The binder covered a mostly helical surface on a winged helix-turn-helix transcriptional regulator from Rhodobacterales, where exposed nonpolar side chains lay between charged and polar ones.

Target: MPKHENDENIARALKSLCHPRRIIIMRLLSETKGSELAFRQLQLATGLKNNTLLHHLREMERGWLLTRQRKGPETYYKLSADSLLHSMDLIHEIMNARFHSSQAA

Starting binder, an 83-residue minibinder: DDDDLAEQVIDLVEIFVQILSRYIRRISRDPRKAERAIRKLERNLREFSAKVEKIDDDDEDDIIKALAEVFAKIKDVIREVKQ

Structure prediction before any mutation:
């Protein structure tokens, strides 16, 4: 039973990185001055329901694809070079863990 | 079809290159060094895109390996710029 979970973990990692809605969010941010948008602006631009948008933003924040900052009553989300560099390190750790396990075995 | 994994990973790396290219221009004190670094990022993206387009969509391990490789090359470019 444990071997099918490894296959699902890889598919999940790719879908996490390359989810179409997360790519749309990243492109919206990348095209905005300062690479930063408020939650309401993202909601209006994507047309996503509140809970769906929050889910993607939280998962992207956990994966270092973006950072969150509260500015008064509004919450802002930002792409930055530092966060993207950290997300590449995280992805490398995931791939190395799988690749080393394959090679070592 | 917007579910193509190859197209999605290419889009992801393209966004990374766009953001990191702006970063390089902001932090570099030498515009010629910055432009050389940006050309390296763009070459890495082109080579990655060509490689991924030849990989079978069912071969997720090979797509993941290609992604890790291009990320390593991108990180090397950033490291060189910061030296």
């Amino acid at each position: 039973m444990p071997k099918h979970e490894n296959d699902e973990n890889i598919a999940r990692a790719l879908k996490s990185l390359c989810h179409p809605r997360r790519i749309i969010i990243m492109r919206l941010l990348s095209e905005t001055k300062g690479s930063e948008l408020a939650f309401r602006q993202l909601q209006l631009a994507t047309g996503l329901k509140n809970n769906t948008l929050l889910h993607h933003l939280r998962e992207m924040e956990r994966g270092w694809l973006l950072t969150r900052q509260r500015k008064g009553p509004e919450t802002y989300y930002k792409l930055s070079a530092d966060s993207l560099l950290h997300s590449m390190d995280l992805i490398h750790e995931i791939m190395n863990a799988r690749f080393h396990s394959s090679q070592a075995a | 079809d917007d579910d193509d994994l190859a197209e999605q990973v290419i889009d992801l790396v393209e966004i990374f290159v766009q953001i990191l290219s702006r970063y390089i221009r902001r932090i570099s004190r030498d515009p010629r060094k910055a432009e050389r670094a940006i050309r390296k990022l763009e070459r890495n993206l082109r080579e990655f895109s060509a490689k991924v387009e030849k990989i079978d969509d069912d071969d997720e391990d090979d797509i993941i390996k290609a992604l890790a490789e291009v990320f390593a090359k991108i990180k090397d470019v950033i490291r060189e710029v910061k030296q």

The binder's helix 1 lay across target residues I23, M26 and L84, while its helix 3 ran along L14, M88 and M95. Each design added mutations to the template, the best binder up to that point. All structures and effects were computed, and none was measured in an experiment.

## Design 1: D61R

D61R ranked better than the starting binder. In helix 3, the aspartate had formed a salt bridge with target R98. The arginine paired with target D7 instead and packed against R98 despite their like charges. Its longer reach may have helped, although contacts elsewhere also shifted. This design became the template.

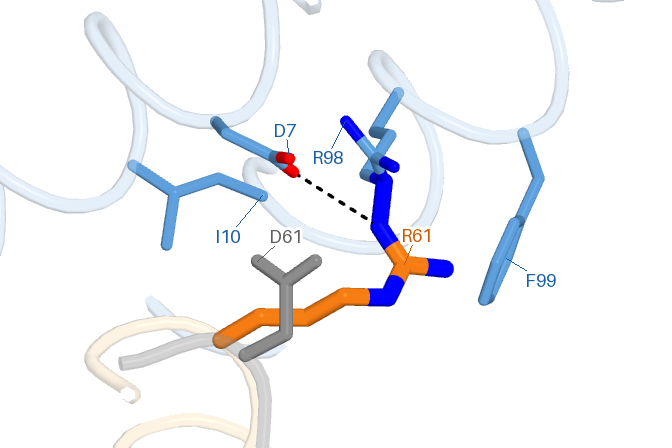
D61R near target D7, I10, R98 and F99, with the old side chain gray, the new one orange and target residues blue. In every panel, a dashed line is a polar contact in that particular model; some don't hold up in repeat predictions, and the text doesn't count them.

## Design 2: Q8Y, F16I, E60F

Together, Q8Y, F16I and E60F ranked far worse. In the template, Q8 touched target P20, F16 nestled among target L65, L84 and M88, and E60 met target A11. The variant could not be placed reliably on the target, leaving no contacts to show which mutation mattered.

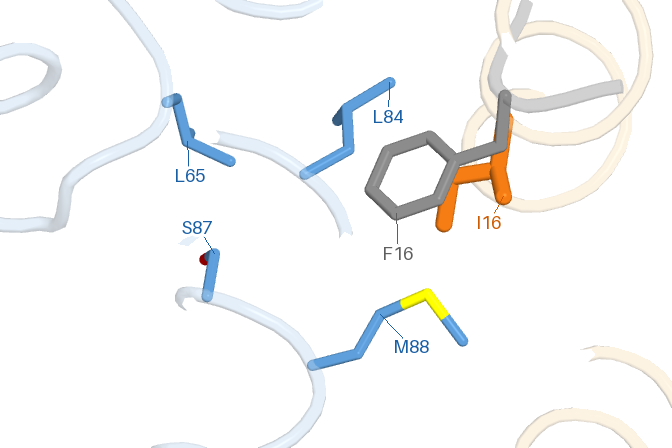
F16I beside target L65, L84, S87 and M88.

## Design 3: L12R

L12R was predicted to diminish binding sharply. The helix 1 leucine had sat against target L17, C18, I23 and M26. No dependable binding mode emerged for the arginine, probably because burying a charge in such a nonpolar patch is costly.

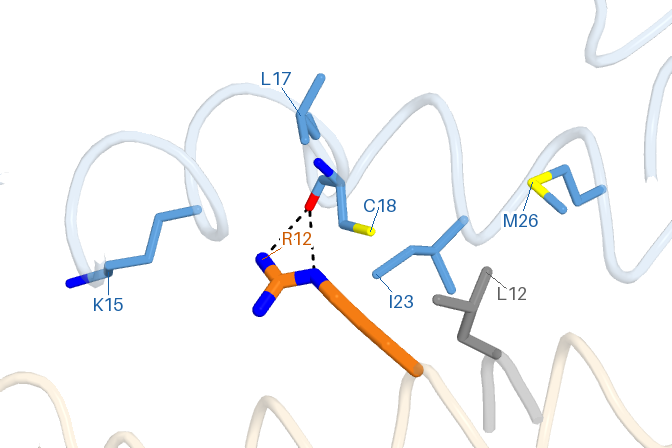
L12R among target K15, L17, C18, I23 and M26.

## Design 4: D11E, A68L

The pair D11E and A68L was predicted to boost binding. In helix 1, the longer glutamate kept the salt bridge to target R27 and also reached target I23. In helix 3, alanine had only grazed target I91, whereas leucine packed against I91, H92 and M95. Either could have helped by filling space, and both were carried forward.

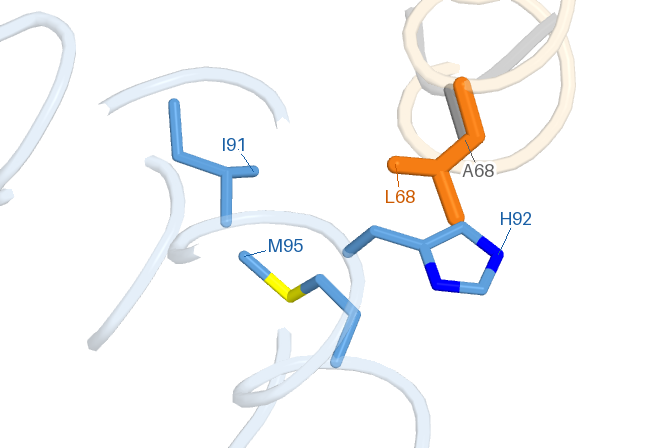
A68L facing target I91, H92 and M95.

## Design 5: Q18R, E60Y, K82R

With Q18R, E60Y and K82R, the binder ranked better. Q18 had scarcely reached target S30, but arginine packed against it and formed a hydrogen bond. Position 60 kept its contact with target A11 and traded target L14 for K15. Lysine 82 had lacked a stable partner, while arginine formed a salt bridge with target D82. The added polar bonds may have contributed, though no mutation was tested alone. All three entered the template.

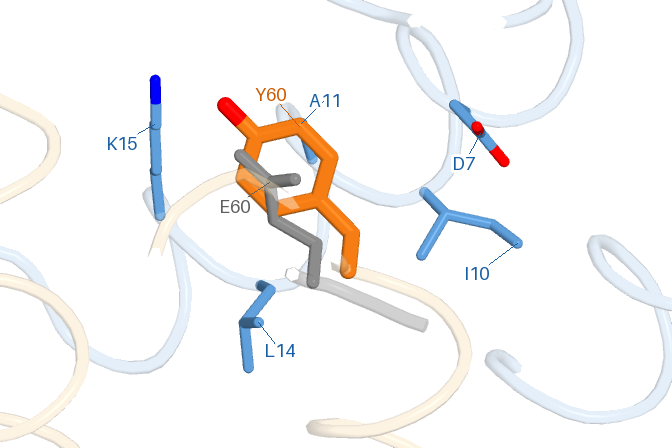
E60Y near target D7, I10, A11, L14 and K15.

## Design 6: I19L, Y60F

Combining I19L with Y60F gave a far worse ranking. Leucine 19 retained target S30, L79 and L84 but lost S80. Phenylalanine 60, lacking the tyrosine hydroxyl, touched target D7 and A11 instead of A11 and K15. Binder F16 also lost target M26. These small chemical changes may have unsettled the wider fit, but their effects could not be separated.

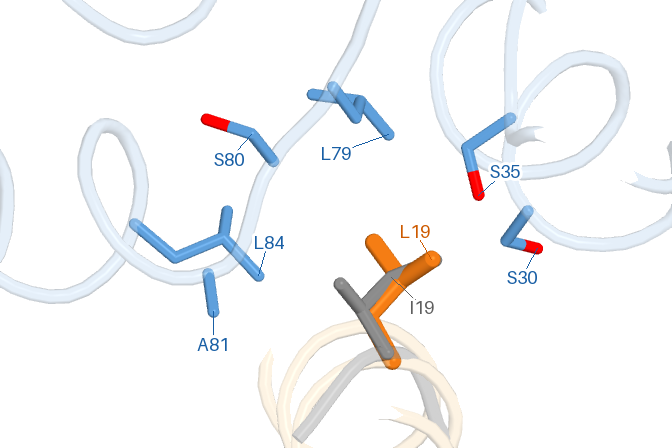
I19L beside target S30, S35, L79, S80, A81 and L84.

## Design 7: R22K, I64A, I78M

R22K, I64A and I78M ranked far below the template. R22 had hydrogen-bonded to target S35 and the backbone of S30, I64 had packed against target L14 and M95, and I78 against target L85. The variant's placement was too uncertain to interpret. A cavity left by the small alanine was one plausible cause.

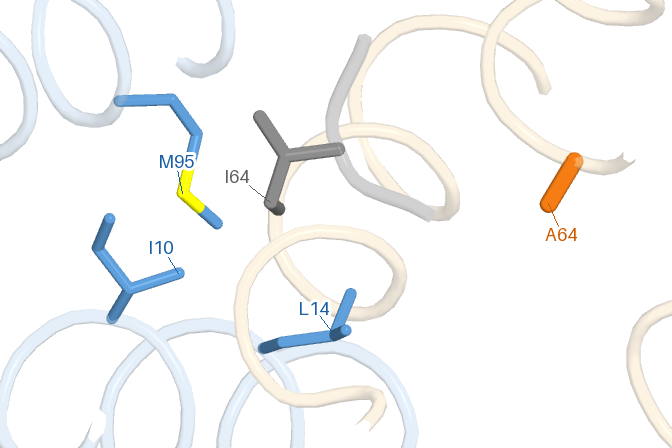
I64A near target I10, L14 and M95, with the variant laid onto the earlier design's pose.

## Design 8: Q8L, V9L, F16I

A set of helix 1 mutations, Q8L, V9L and F16I, ranked worse. Leucine 8 kept target P20 but lost C18 and I23, and position 9 shifted from target C18 to L14. Isoleucine 16 held only target M88, giving up M26, L65 and L84. New contacts elsewhere apparently did not offset the thinner packing.

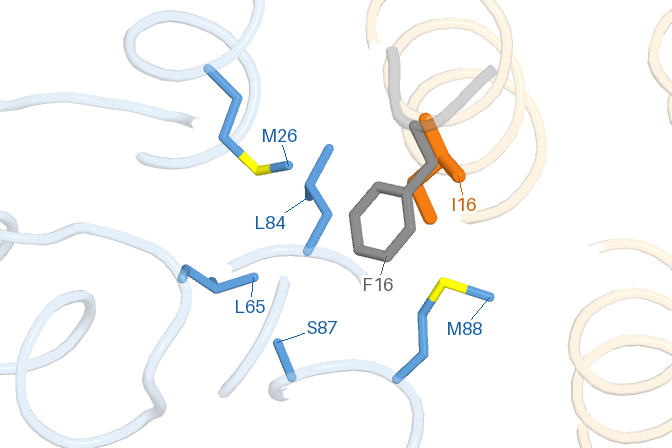
F16I among target M26, L65, L84, S87 and M88.

## Design 9: D2L, F16L

Predicted binding diminished greatly with D2L and F16L. Position 2, previously without a lasting contact, now touched target A11. Leucine 16 kept target L84 and M88 but missed M26 and L65, suggesting that it filled this hollow less well than the aromatic ring.

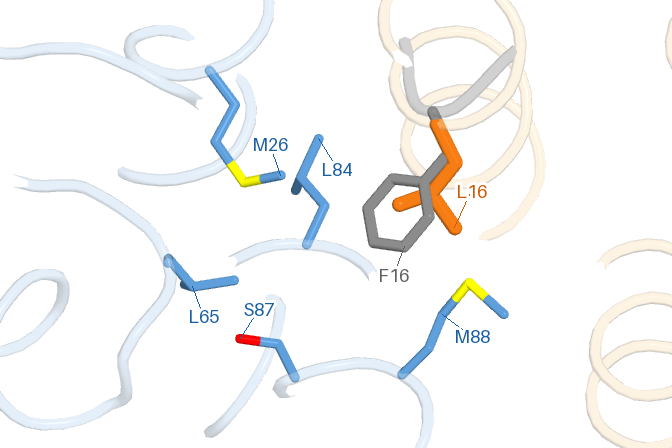
F16L beside target M26, L65, L84, S87 and M88.

## Design 10: R18V, I74V, I78L

R18V, I74V and I78L together ranked worse. Valine 18 could not hydrogen-bond to target S30 and only brushed it. Positions 74 and 78 still met target M88 and L85, respectively, although binder L20 lost L85 and binder L68 lost target I91. Both the missing bond and looser packing may have counted.

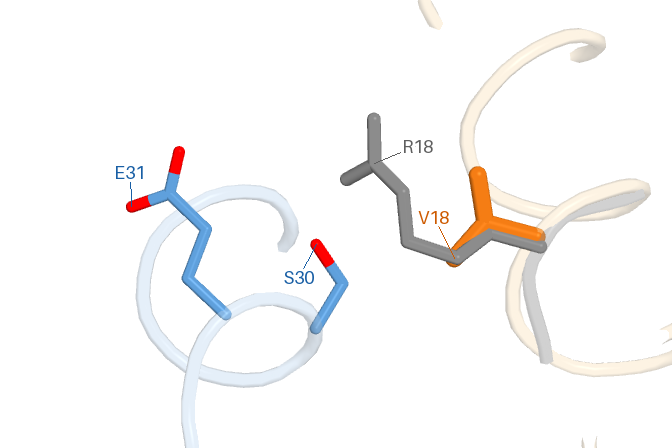
R18V next to target S30 and E31.

## Design 11: F16I

On its own, F16I ranked far worse. Like leucine before it, isoleucine kept target L84 and M88 and lost M26 and L65. Binder I19, Y60 and R61 also lost contacts. This single mutation showed that position 16 mattered in the predictions, probably because the broad ring spanned a hollow that smaller side chains could not.

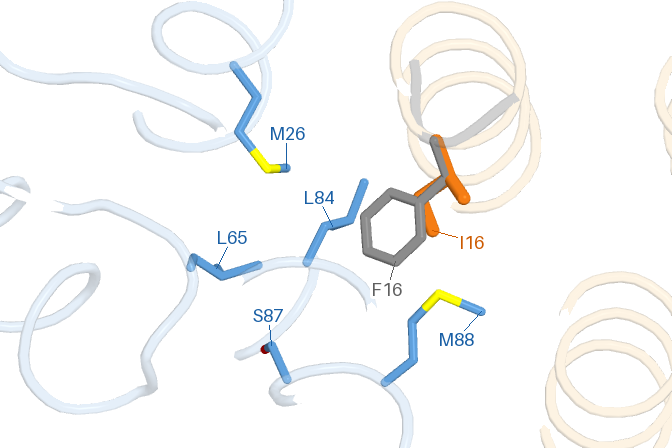
F16I facing target M26, L65, L84, S87 and M88.

## Design 12: L20K, K75R

L20K with K75R was predicted to diminish binding severely. L20 had rested on target A81 and L85, while K75 packed against target M88 and paired with D89. No trustworthy complex emerged. Arginine preserved the charge at 75, so the new charge on a nonpolar patch at 20 was the likelier, though unproven, culprit.

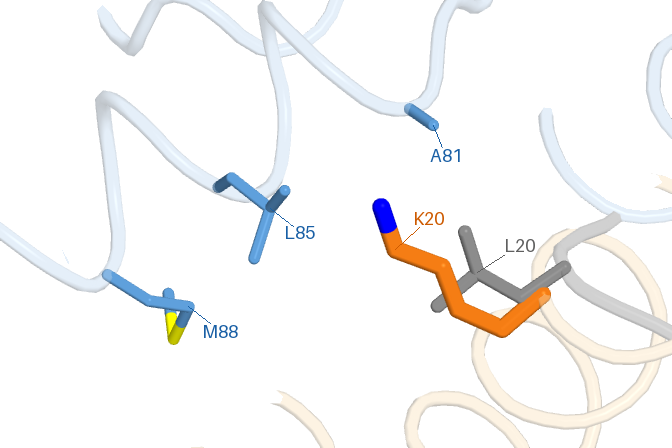
L20K near target A81, L85 and M88.

## Design 13: L12T, K75W

The ranking was far worse for L12T plus K75W. The small, polar threonine touched only target C18, abandoning L17, I23 and M26. Tryptophan packed against target L85 and D89 and hydrogen-bonded to D89, but gave up the salt bridge and target M88. The result fitted a need for nonpolar bulk at 12, although either mutation could have hurt.

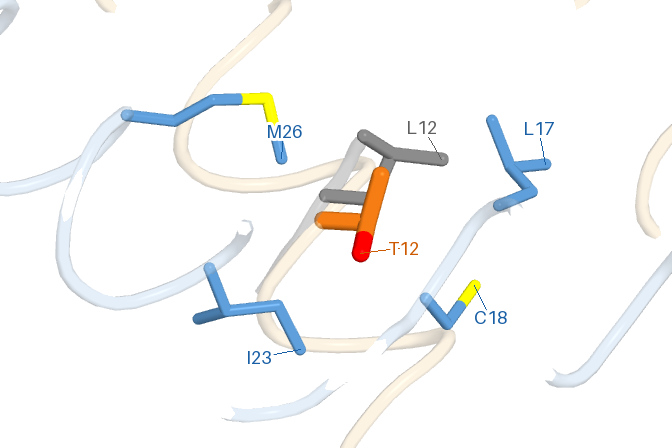
L12T among target L17, C18, I23 and M26.

## Design 14: L67Y, F71Y

Introducing L67Y and F71Y in helix 3 ranked far worse. L67 had lightly touched target L14 and L17, whereas tyrosine packed against target I91. Tyrosine 71 kept target M88, lost I91, gained H92 and hydrogen-bonded to D89. Meanwhile, binder L12 lost target L17 and F16 lost target M26, so the larger side chains may have displaced helix 1.

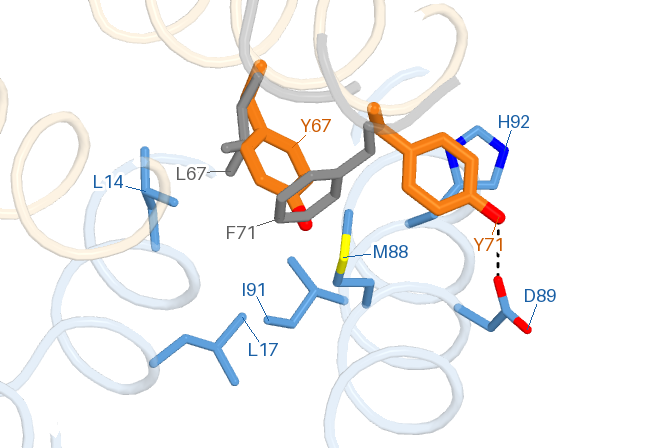
F71Y and L67Y beside target L14, L17, M88, D89, I91 and H92.

## Design 15: D1N, R22Q, I78V

D1N, R22Q and I78V left the ranking essentially unchanged. Neither residue at position 1 engaged the target consistently, and valine 78 still met target L85. Glutamine 22 lost the hydrogen bonds to target S30 and S35, suggesting that they were dispensable unless another mutation compensated. The template was retained.

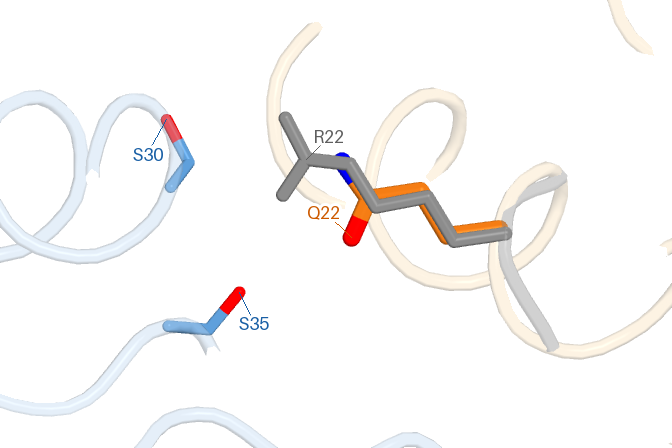
R22Q next to target S30 and S35.

## Design 16: D2Q, E11P

D2Q and E11P were predicted to diminish binding. Position 2 still had no regular partner. Proline 11 kept target I23 but lost both packing and the salt bridge with R27. Proline also lacks the backbone NH that supports a helix, so it may have distorted helix 1.

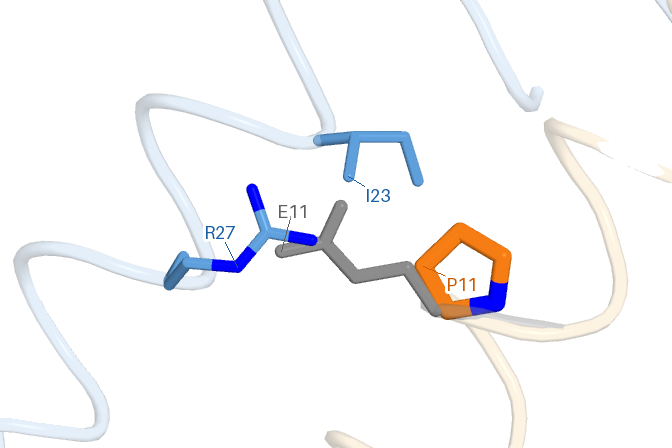
E11P beside target I23 and R27.

## What the predictions favored

The best binder was design 5, which carried D11E, Q18R, E60Y, D61R, A68L and K82R and ranked far better than the start.

Final binder: DDDDLAEQVIELVEIFVRILSRYIRRISRDPRKAERAIRKLERNLREFSAKVEKIDDDDYRDIIKALLEVFAKIKDVIREVRQ

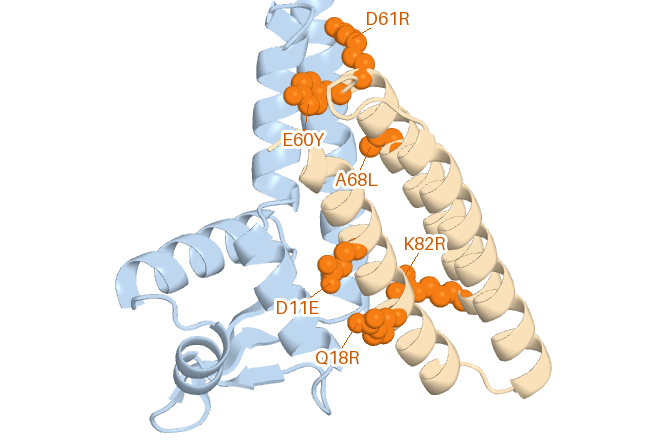
The whole final complex, with the target pale blue, the binder pale orange and side chains that differ from the start as orange spheres.

The predictions favored a well-filled nonpolar center. The clearest cases were binder F16, whose ring spanned target M26, L65, L84 and M88, and binder L12, against target L17, I23 and M26. With support only from combined mutations, they also favored nonpolar side chains at binder I19, L20, I64, L68 and F71.

Around that center, they favored long side chains that reached a complementary partner: binder R61 with target D7 and, less certainly, E11 with target R27, R18 with target S30, K75 with target D89 and R82 with target D82. Binder Y60 added packing against target A11 and K15, while positions 1, 22 and 78 tolerated one set of substitutions.

The changes to avoid, by these predictions, were shrinking F16, putting charge on the nonpolar patches and, more tentatively, crowding positions 67 and 71 with tyrosines or placing proline within helix 1.